Client: The target is a flavin reductase from Micromonospora, and the site mixes arginines with hydrophobic side chains and exposed backbone. How should an antibody Fv meet a surface that is both charged and greasy?

Target: MPDLAPAGEPVTACGGRLGRPHLPMRPLWRCRACGAEWPCQPARLSLLVEYRDDRVALLVYLATLMNEAGDQLAQLTAQPRVDLTDRFLTWARPR

Starting Fv: VH: QVQLVQSGAEVKKPGSSVKVSCKASGGSFSNSNIHWVRQAPGQGLEWIGRILVYNGKTNYNQKFKGRATITADKSTSTAYMELSSLRSEDTAVYYCARLELTESDARLYWGQGTLVTVSS VL: QIQLTQSPSSLSASVGDRVTITCSASSSVYSTYWYQQKPGKAPKAWIYYENRRASGVPSRFSGSGSGTDYTLTISSLQPEDFATYYCQQLTTSSLTFGGGTKVEIK

Modelled complex:
Amino acid sequence: MPDLAPAGEPVTACGGRLGRPHLPMRPLWRCRACGAEWPCQPARLSLLVEYRDDRVALLVYLATLMNEAGDQLAQLTAQPRVDLTDRFLTWARPR
Amino acid sequence: QVQLVQSGAEVKKPGSSVKVSCKASGGSFSNSNIHWVRQAPGQGLEWIGRILVYNGKTNYNQKFKGRATITADKSTSTAYMELSSLRSEDTAVYYCARLELTESDARLYWGQGTLVTVSS
Amino acid sequence: QIQLTQSPSSLSASVGDRVTITCSASSSVYSTYWYQQKPGKAPKAWIYYENRRASGVPSRFSGSGSGTDYTLTISSLQPEDFATYYCQQLTTSSLTFGGGTKVEIK
Repeated sequence: MPDLAPAGEPVTACGGRLGRPHLPMRPLWRCRACGAEWPCQPARLSLLVEYRDDRVALLVYLATLMNEAGDQLAQLTAQPRVDLTDRFLTWARPR
Repeated sequence: QVQLVQSGAEVKKPGSSVKVSCKASGGSFSNSNIHWVRQAPGQGLEWIGRILVYNGKTNYNQKFKGRATITADKSTSTAYMELSSLRSEDTAVYYCARLELTESDARLYWGQGTLVTVSS
Repeated sequence: QIQLTQSPSSLSASVGDRVTITCSASSSVYSTYWYQQKPGKAPKAWIYYENRRASGVPSRFSGSGSGTDYTLTISSLQPEDFATYYCQQLTTSSLTFGGGTKVEIK
């Protein structure tokens, strides 16, 4: 099995800088580094590179995170869970 | 935009109960995540609990479980916090605060506070 | 559960001083915030997670954090900065506050 790191430990794909990694901050699921909705674009790129030979593992990992985020965001917004498939999974599916 | 207006100050005797109201305006009350926080004189902020208005789910600080009851009335857009078996150490300003997700972060919008004084 | 240890509990400083307030959290995965509170008023959001200032907060205020250790820094203290500052972490269902740091102007 490839070494699976939490989504919050990406390596910068475009020539690294010392700085904050693109990790999700609970319970908002915003990126610690850039403040965008997590997974942000740099996080997505890093995950695709890391899992380039095991897309099933990436999708299982992201689905686990999507379920956690769905529950936490629903409680924060005080409304029923919304579909997060496009946010967490769609960009990671094989062509 | 969201405004929270609380009921007025109260003076209570030990052993009695107090019910503080928090009327919301602006935004959808059904989508309110409302927290209650108190602050004793010269002391820090202490979380009491919260309610998700749309389904009535509550969570409490264990310190207050059994004494605090948080409710909401959708017809009047008002949340309530009731604290029973009052003691002198319950003297505090009680705040309601609505947690709201903005584009970039979660923000608390606070009511003006309600002073509850517990004395003989 | 989550614990926030804030220090110092109070400090006195002169106008123009650099002031640093620290907050040690038991968890590193939750968002951390800073609030300013003046006497008789509800707390105001001051620094959102990481180092994002709320609207209207002067640039002399900055936040930083690493792992579980967070700081609020005032680079050049002004008279209007006299207040109590709280760190706070948000969980799914609850709020946790630090004990507060009262900043007094000499």

Consultant: The starting heavy chain mainly covers target residues Q75 to P80, and the light chain mainly R20 to C34. H: and L: mark the binder's chains, target residues have no prefix, and numbering is sequential along each chain. All structures and binding effects here are computed and would need confirming by experiment.

Client: What does L:R52->N/L:L90->Y do? L:R52 hydrogen-bonds to the C34 backbone, and L:L90 rests against P27 and L76.

Consultant: Predicted affinity decreases. L:N52 loses that bond, L:Y90 trades L76 for L28, and the heavy chain's hydrogen bonds to Q75 disappear. Either substitution could be responsible.

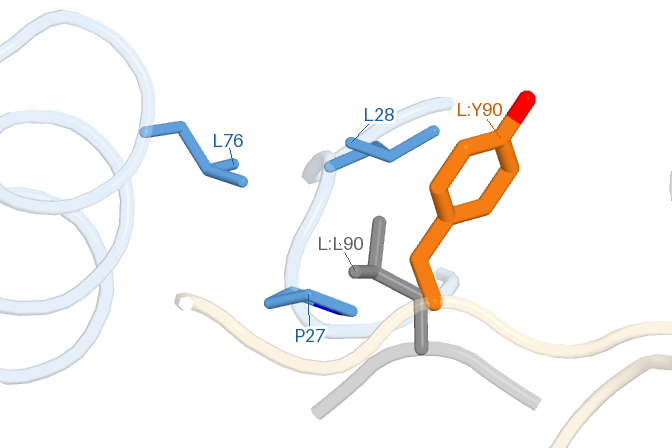
L:L90->Y near P27, L28 and L76, with the old side chain gray, the new one orange and target residues blue. Dashes in these pictures mark polar contacts in a single prediction; only those that persist from model to model count as bonds in the text.

Client: And L:R52->N alone, changing only the partner of C34?

Consultant: This mutant is expected to be a weaker binder, so the starting design remains the baseline. Asparagine only grazes C34 and G35, probably too short to make the bond. H:Y54 also loses contact with Q79 and P80.

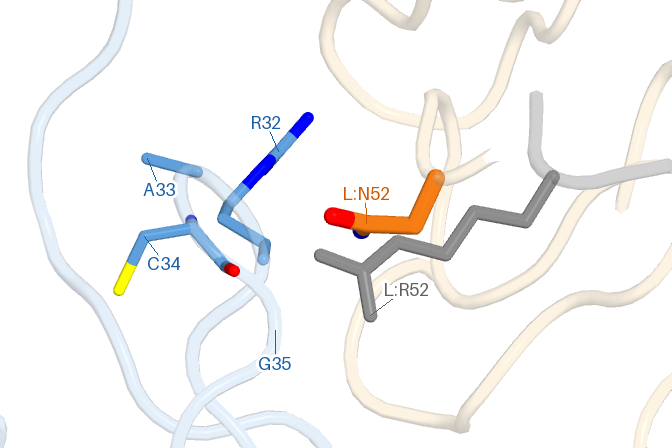
L:R52->N near R32, A33, C34 and G35.

Client: What about H:N33->I/L:E50->W? H:N33 hydrogen-bonds to the Q75 backbone, and L:E50 forms salt bridges with R20 and R32.

Consultant: Predicted binding is far weaker, and no reliable complex emerges. Lost polar contacts or tryptophan's bulk might be the cause, but their effects cannot be separated.

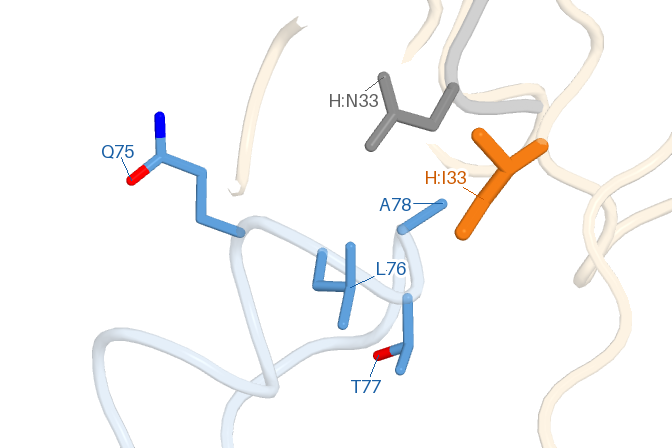
H:N33->I near Q75, L76, T77 and A78.

Client: How does H:E100->Y/L:S31->A fare? H:E100 has no lasting target contact, while L:S31 bonds to the R26 backbone through its hydroxyl and its own backbone.

Consultant: Predicted affinity increases, and this becomes the baseline. L:A31 keeps the backbone bond and adds contact with M25, while H:Y100 stays off the target. Better nonpolar packing is plausible, though neither substitution is tested alone.

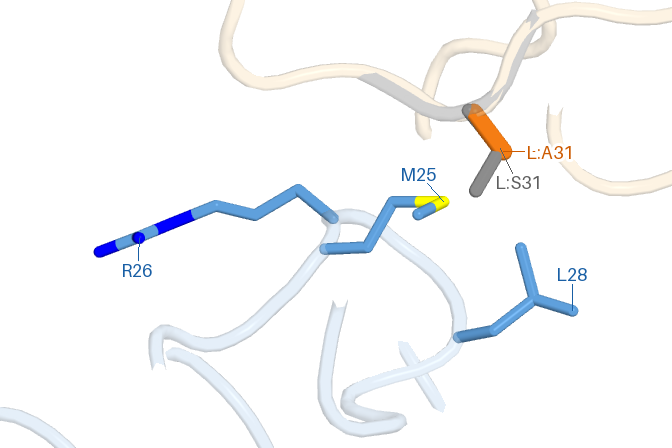
L:S31->A near M25, R26 and L28, with the old binder overlaid on the new pose.

Client: What happens with L:E50->L, replacing the glutamate paired with R20 and R32?

Consultant: It is expected to be a stronger binder and is carried forward. Leucine gives up the salt bridges and lies against M25 and R32. Covering methionine and arginine's hydrocarbon stem may be worth more than pairing charges that water already solvates well.

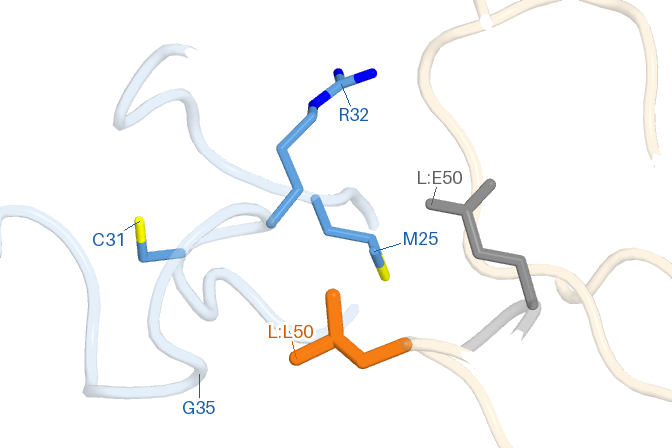
L:E50->L near M25, C31, R32 and G35, with the old binder overlaid on the new pose.

Client: And L:Y30->A/L:S93->Y? L:Y30 lies against R26, and L:S93 just brushes Q75.

Consultant: Predicted affinity decreases sharply. L:Y93 gains packing with Q75, but L:A30 hardly reaches R26, and L:A31 loses both M25 and its backbone bond to R26. The original ring may brace this loop, although the pairing leaves that uncertain.

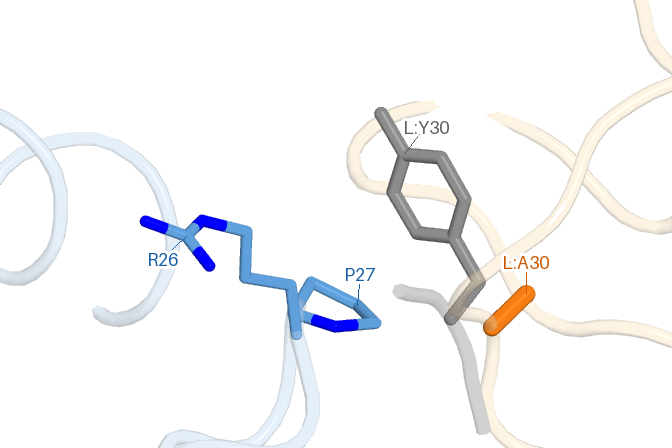
L:Y30->A near R26 and P27.

Client: What about L:Y49->F/L:L90->R? In the baseline, L:Y49 contacts M25, L28 and R30, and L:L90 contacts P27 and L76.

Consultant: The mutant is expected to be a much weaker binder, with no dependable bound arrangement. My suspicion falls on burying a positive charge beside proline and leucine, but this mutant does not isolate it.

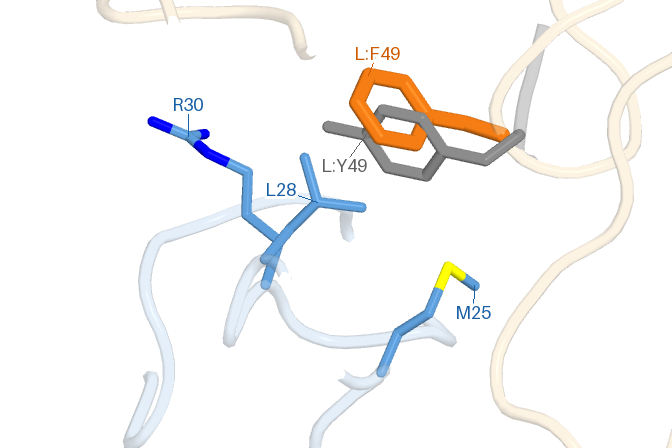
L:Y49->F near M25, L28 and R30, with the mutant overlaid on the earlier pose.

Client: Suppose L:L50->D replaces the leucine touching M25 and R32?

Consultant: Predicted binding is weaker, so leucine stays. Aspartate restores the salt bridges to R20 and R32 but loses the packing. Both acids trail leucine, suggesting that nonpolar contact matters more here than opposite charge.

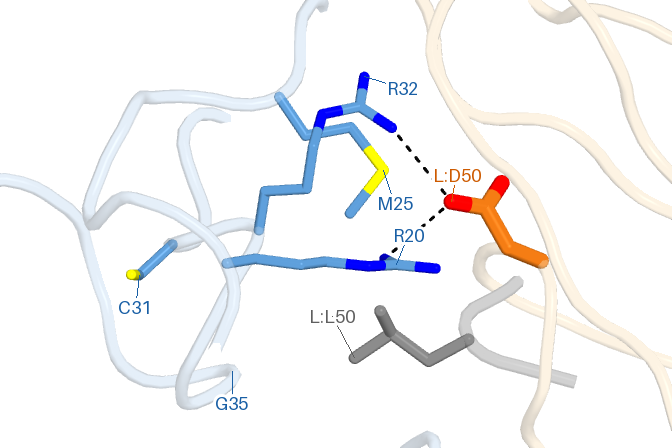
L:L50->D near R20, M25, C31, R32 and G35.

Client: What does H:N33->G do to the position that bonds to the Q75 backbone?

Consultant: Predicted affinity decreases greatly, and the binder cannot be placed with confidence. This single substitution points to the asparagine itself. Glycine lacks its side-chain amide and may also loosen the loop.

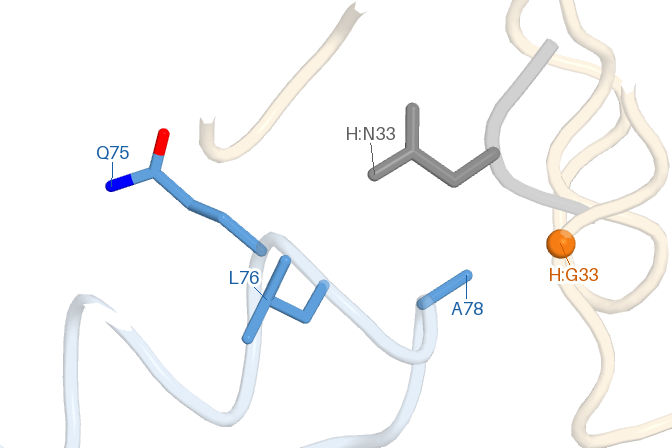
H:N33->G near Q75, L76 and A78.

Client: And H:S30->T/H:R107->E? H:S30 skims A78, and H:R107 makes no consistent target contact.

Consultant: Predicted binding is stronger, and both join the baseline. H:T30 still only skims A78, and H:E107 finds no steady partner, so the contacts do not explain the gain. A more negative binder might suit this arginine-rich site at longer range.

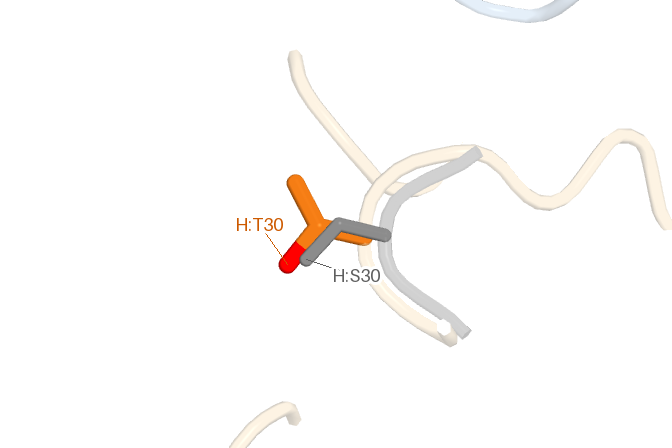
H:S30->T, with no target residue close enough to draw.

Client: How about H:L101->Y, where leucine sits against L76 and T77?

Consultant: Predicted binding is much weaker. Tyrosine keeps those contacts, adds L28 and L73, and hydrogen-bonds to the L28 backbone. However, H:N31 loses its bond to A78, and L:V29 loses its hold on R26. The larger ring may shift the binder, gaining local contacts at a cost to both chains.

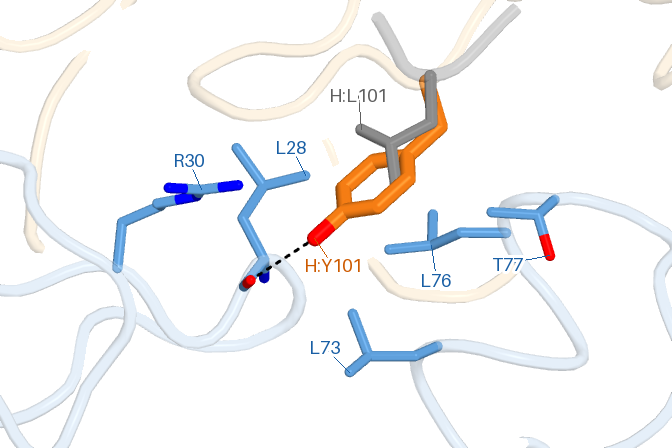
H:L101->Y near L28, R30, L73, L76 and T77.

Client: What of L:Y49->F alone, at the ring contacting M25, L28 and R30?

Consultant: Predicted affinity is about the same, and the baseline keeps tyrosine. Phenylalanine retains M25 and R30, so the hydroxyl seems dispensable. That makes L:L90->R the likelier cause of the earlier pair's loss.

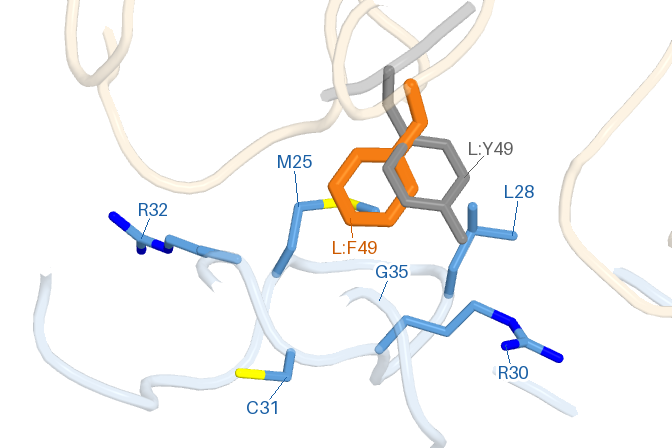
L:Y49->F near M25, L28, R30, C31, R32 and G35.

Client: And H:A106->Y? The alanine now only brushes L28.

Consultant: Predicted binding is essentially unchanged, so alanine stays. L:Y49 gains a hydrogen bond to R30, but the new ring makes no stable target contact, which may explain why its bulk is tolerated.

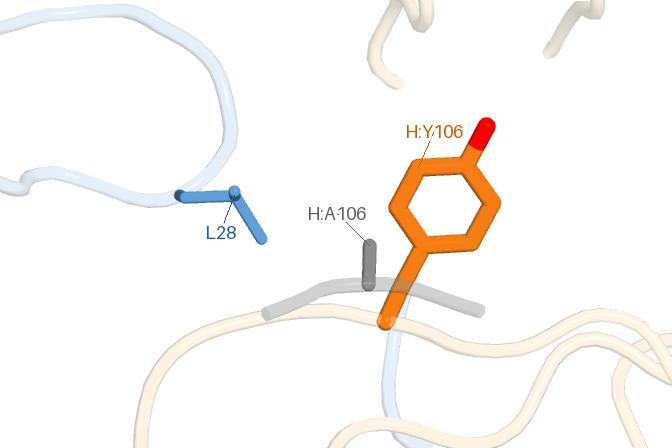
H:A106->Y near L28.

Client: What follows from H:L52->V? That leucine touches Q75 and A78.

Consultant: The mutant is expected to be a weaker binder. Valine keeps A78 but loses Q75, and the bond from H:N31 to A78 disappears. Leucine's extra reach probably lets it span both residues.

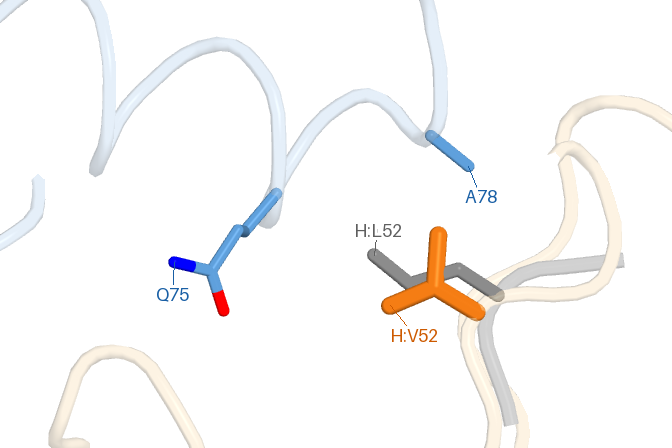
H:L52->V near Q75 and A78.

Client: How does H:N33->F/L:T92->Y fare? H:N33 bonds to the Q75 backbone, and L:T92 rests on Q72 and Q75.

Consultant: Predicted affinity decreases steeply, leaving no trustworthy pose. Every mutant replacing H:N33 behaves this way, so losing the asparagine could suffice. The effect of L:Y92 itself is unknown.

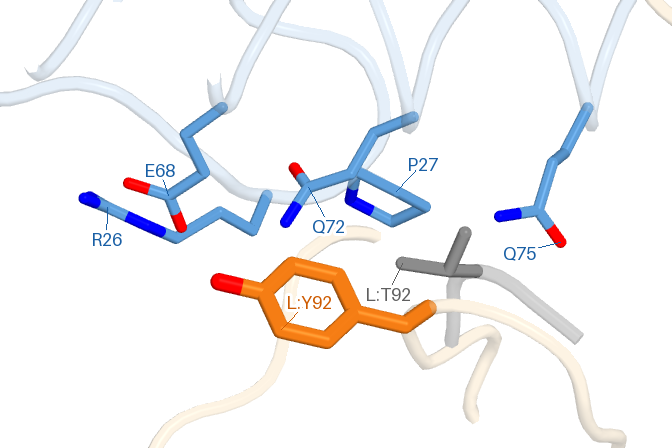
L:T92->Y near R26, P27, E68, Q72 and Q75, with the mutant overlaid on the earlier pose.

Client: And L:V29->I? Valine contacts R26 and R32 and shares a backbone hydrogen bond with R26.

Consultant: Predicted affinity holds roughly level, and valine stays. L:I29 loses steady contact and L:A31 lets go of M25 and R26, while L:Y30 picks up M25 and R32. That new packing may offset the losses.

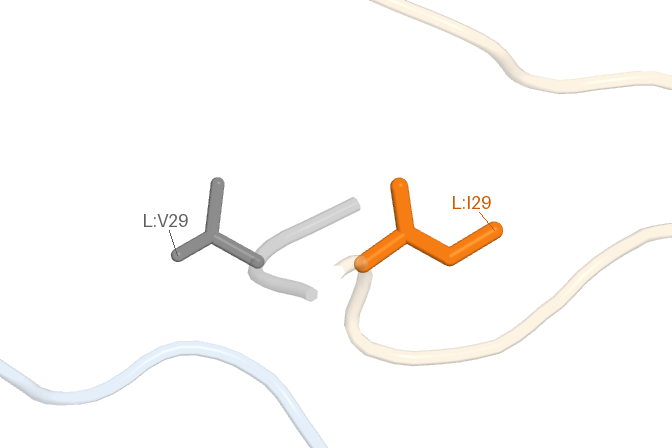
L:V29->I, with the old binder overlaid on the new pose and no target residue close enough to draw.

Client: Which design comes out best overall?

Consultant: The one carrying H:S30->T/H:E100->Y/H:R107->E/L:S31->A/L:E50->L. It is expected to be a far stronger binder than the starting design, and its interface is predicted with confidence.

Final Fv: VH: QVQLVQSGAEVKKPGSSVKVSCKASGGSFTNSNIHWVRQAPGQGLEWIGRILVYNGKTNYNQKFKGRATITADKSTSTAYMELSSLRSEDTAVYYCARLYLTESDAELYWGQGTLVTVSS VL: QIQLTQSPSSLSASVGDRVTITCSASSSVYATYWYQQKPGKAPKAWIYYLNRRASGVPSRFSGSGSGTDYTLTISSLQPEDFATYYCQQLTTSSLTFGGGTKVEIK

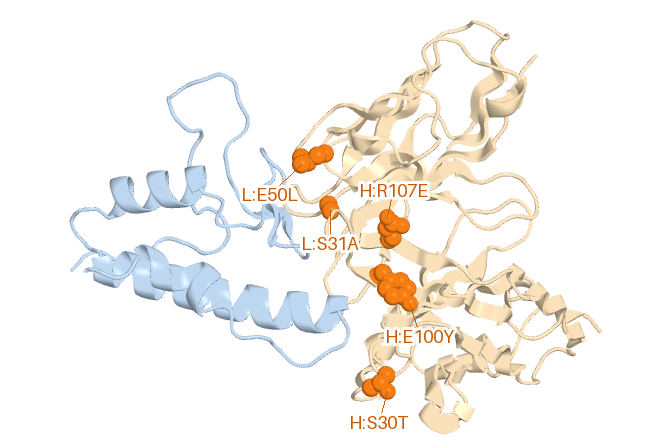
The final complex, with the target pale blue, the binder pale orange and side chains that differ from the start as orange spheres.

Client: So what does this target want from a binder?

Consultant: Around Q75 to A78, the predictions favor hydrogen bonds flanked by moderately sized hydrophobic side chains. Keep asparagine at H:N33 and leucine at H:L52 and H:L101. H:N31, H:R50 and H:Y54 also contact this region, but are untested by substitution.

Around M25 to R32, they favor nonpolar packing: leucine at L:L50, a ring at L:Y49 with or without its hydroxyl, and, on evidence from pairs only, aromatic L:Y30, small L:A31 and aliphatic L:L90. Nearby, the long L:R52 is preferred to asparagine.

They argue against replacing H:N33, shortening H:L52, putting tyrosine at H:L101 or, probably, placing a positive charge at L:L90. They also disfavor an acid at L:L50, even though it forms salt bridges with the neighboring arginines.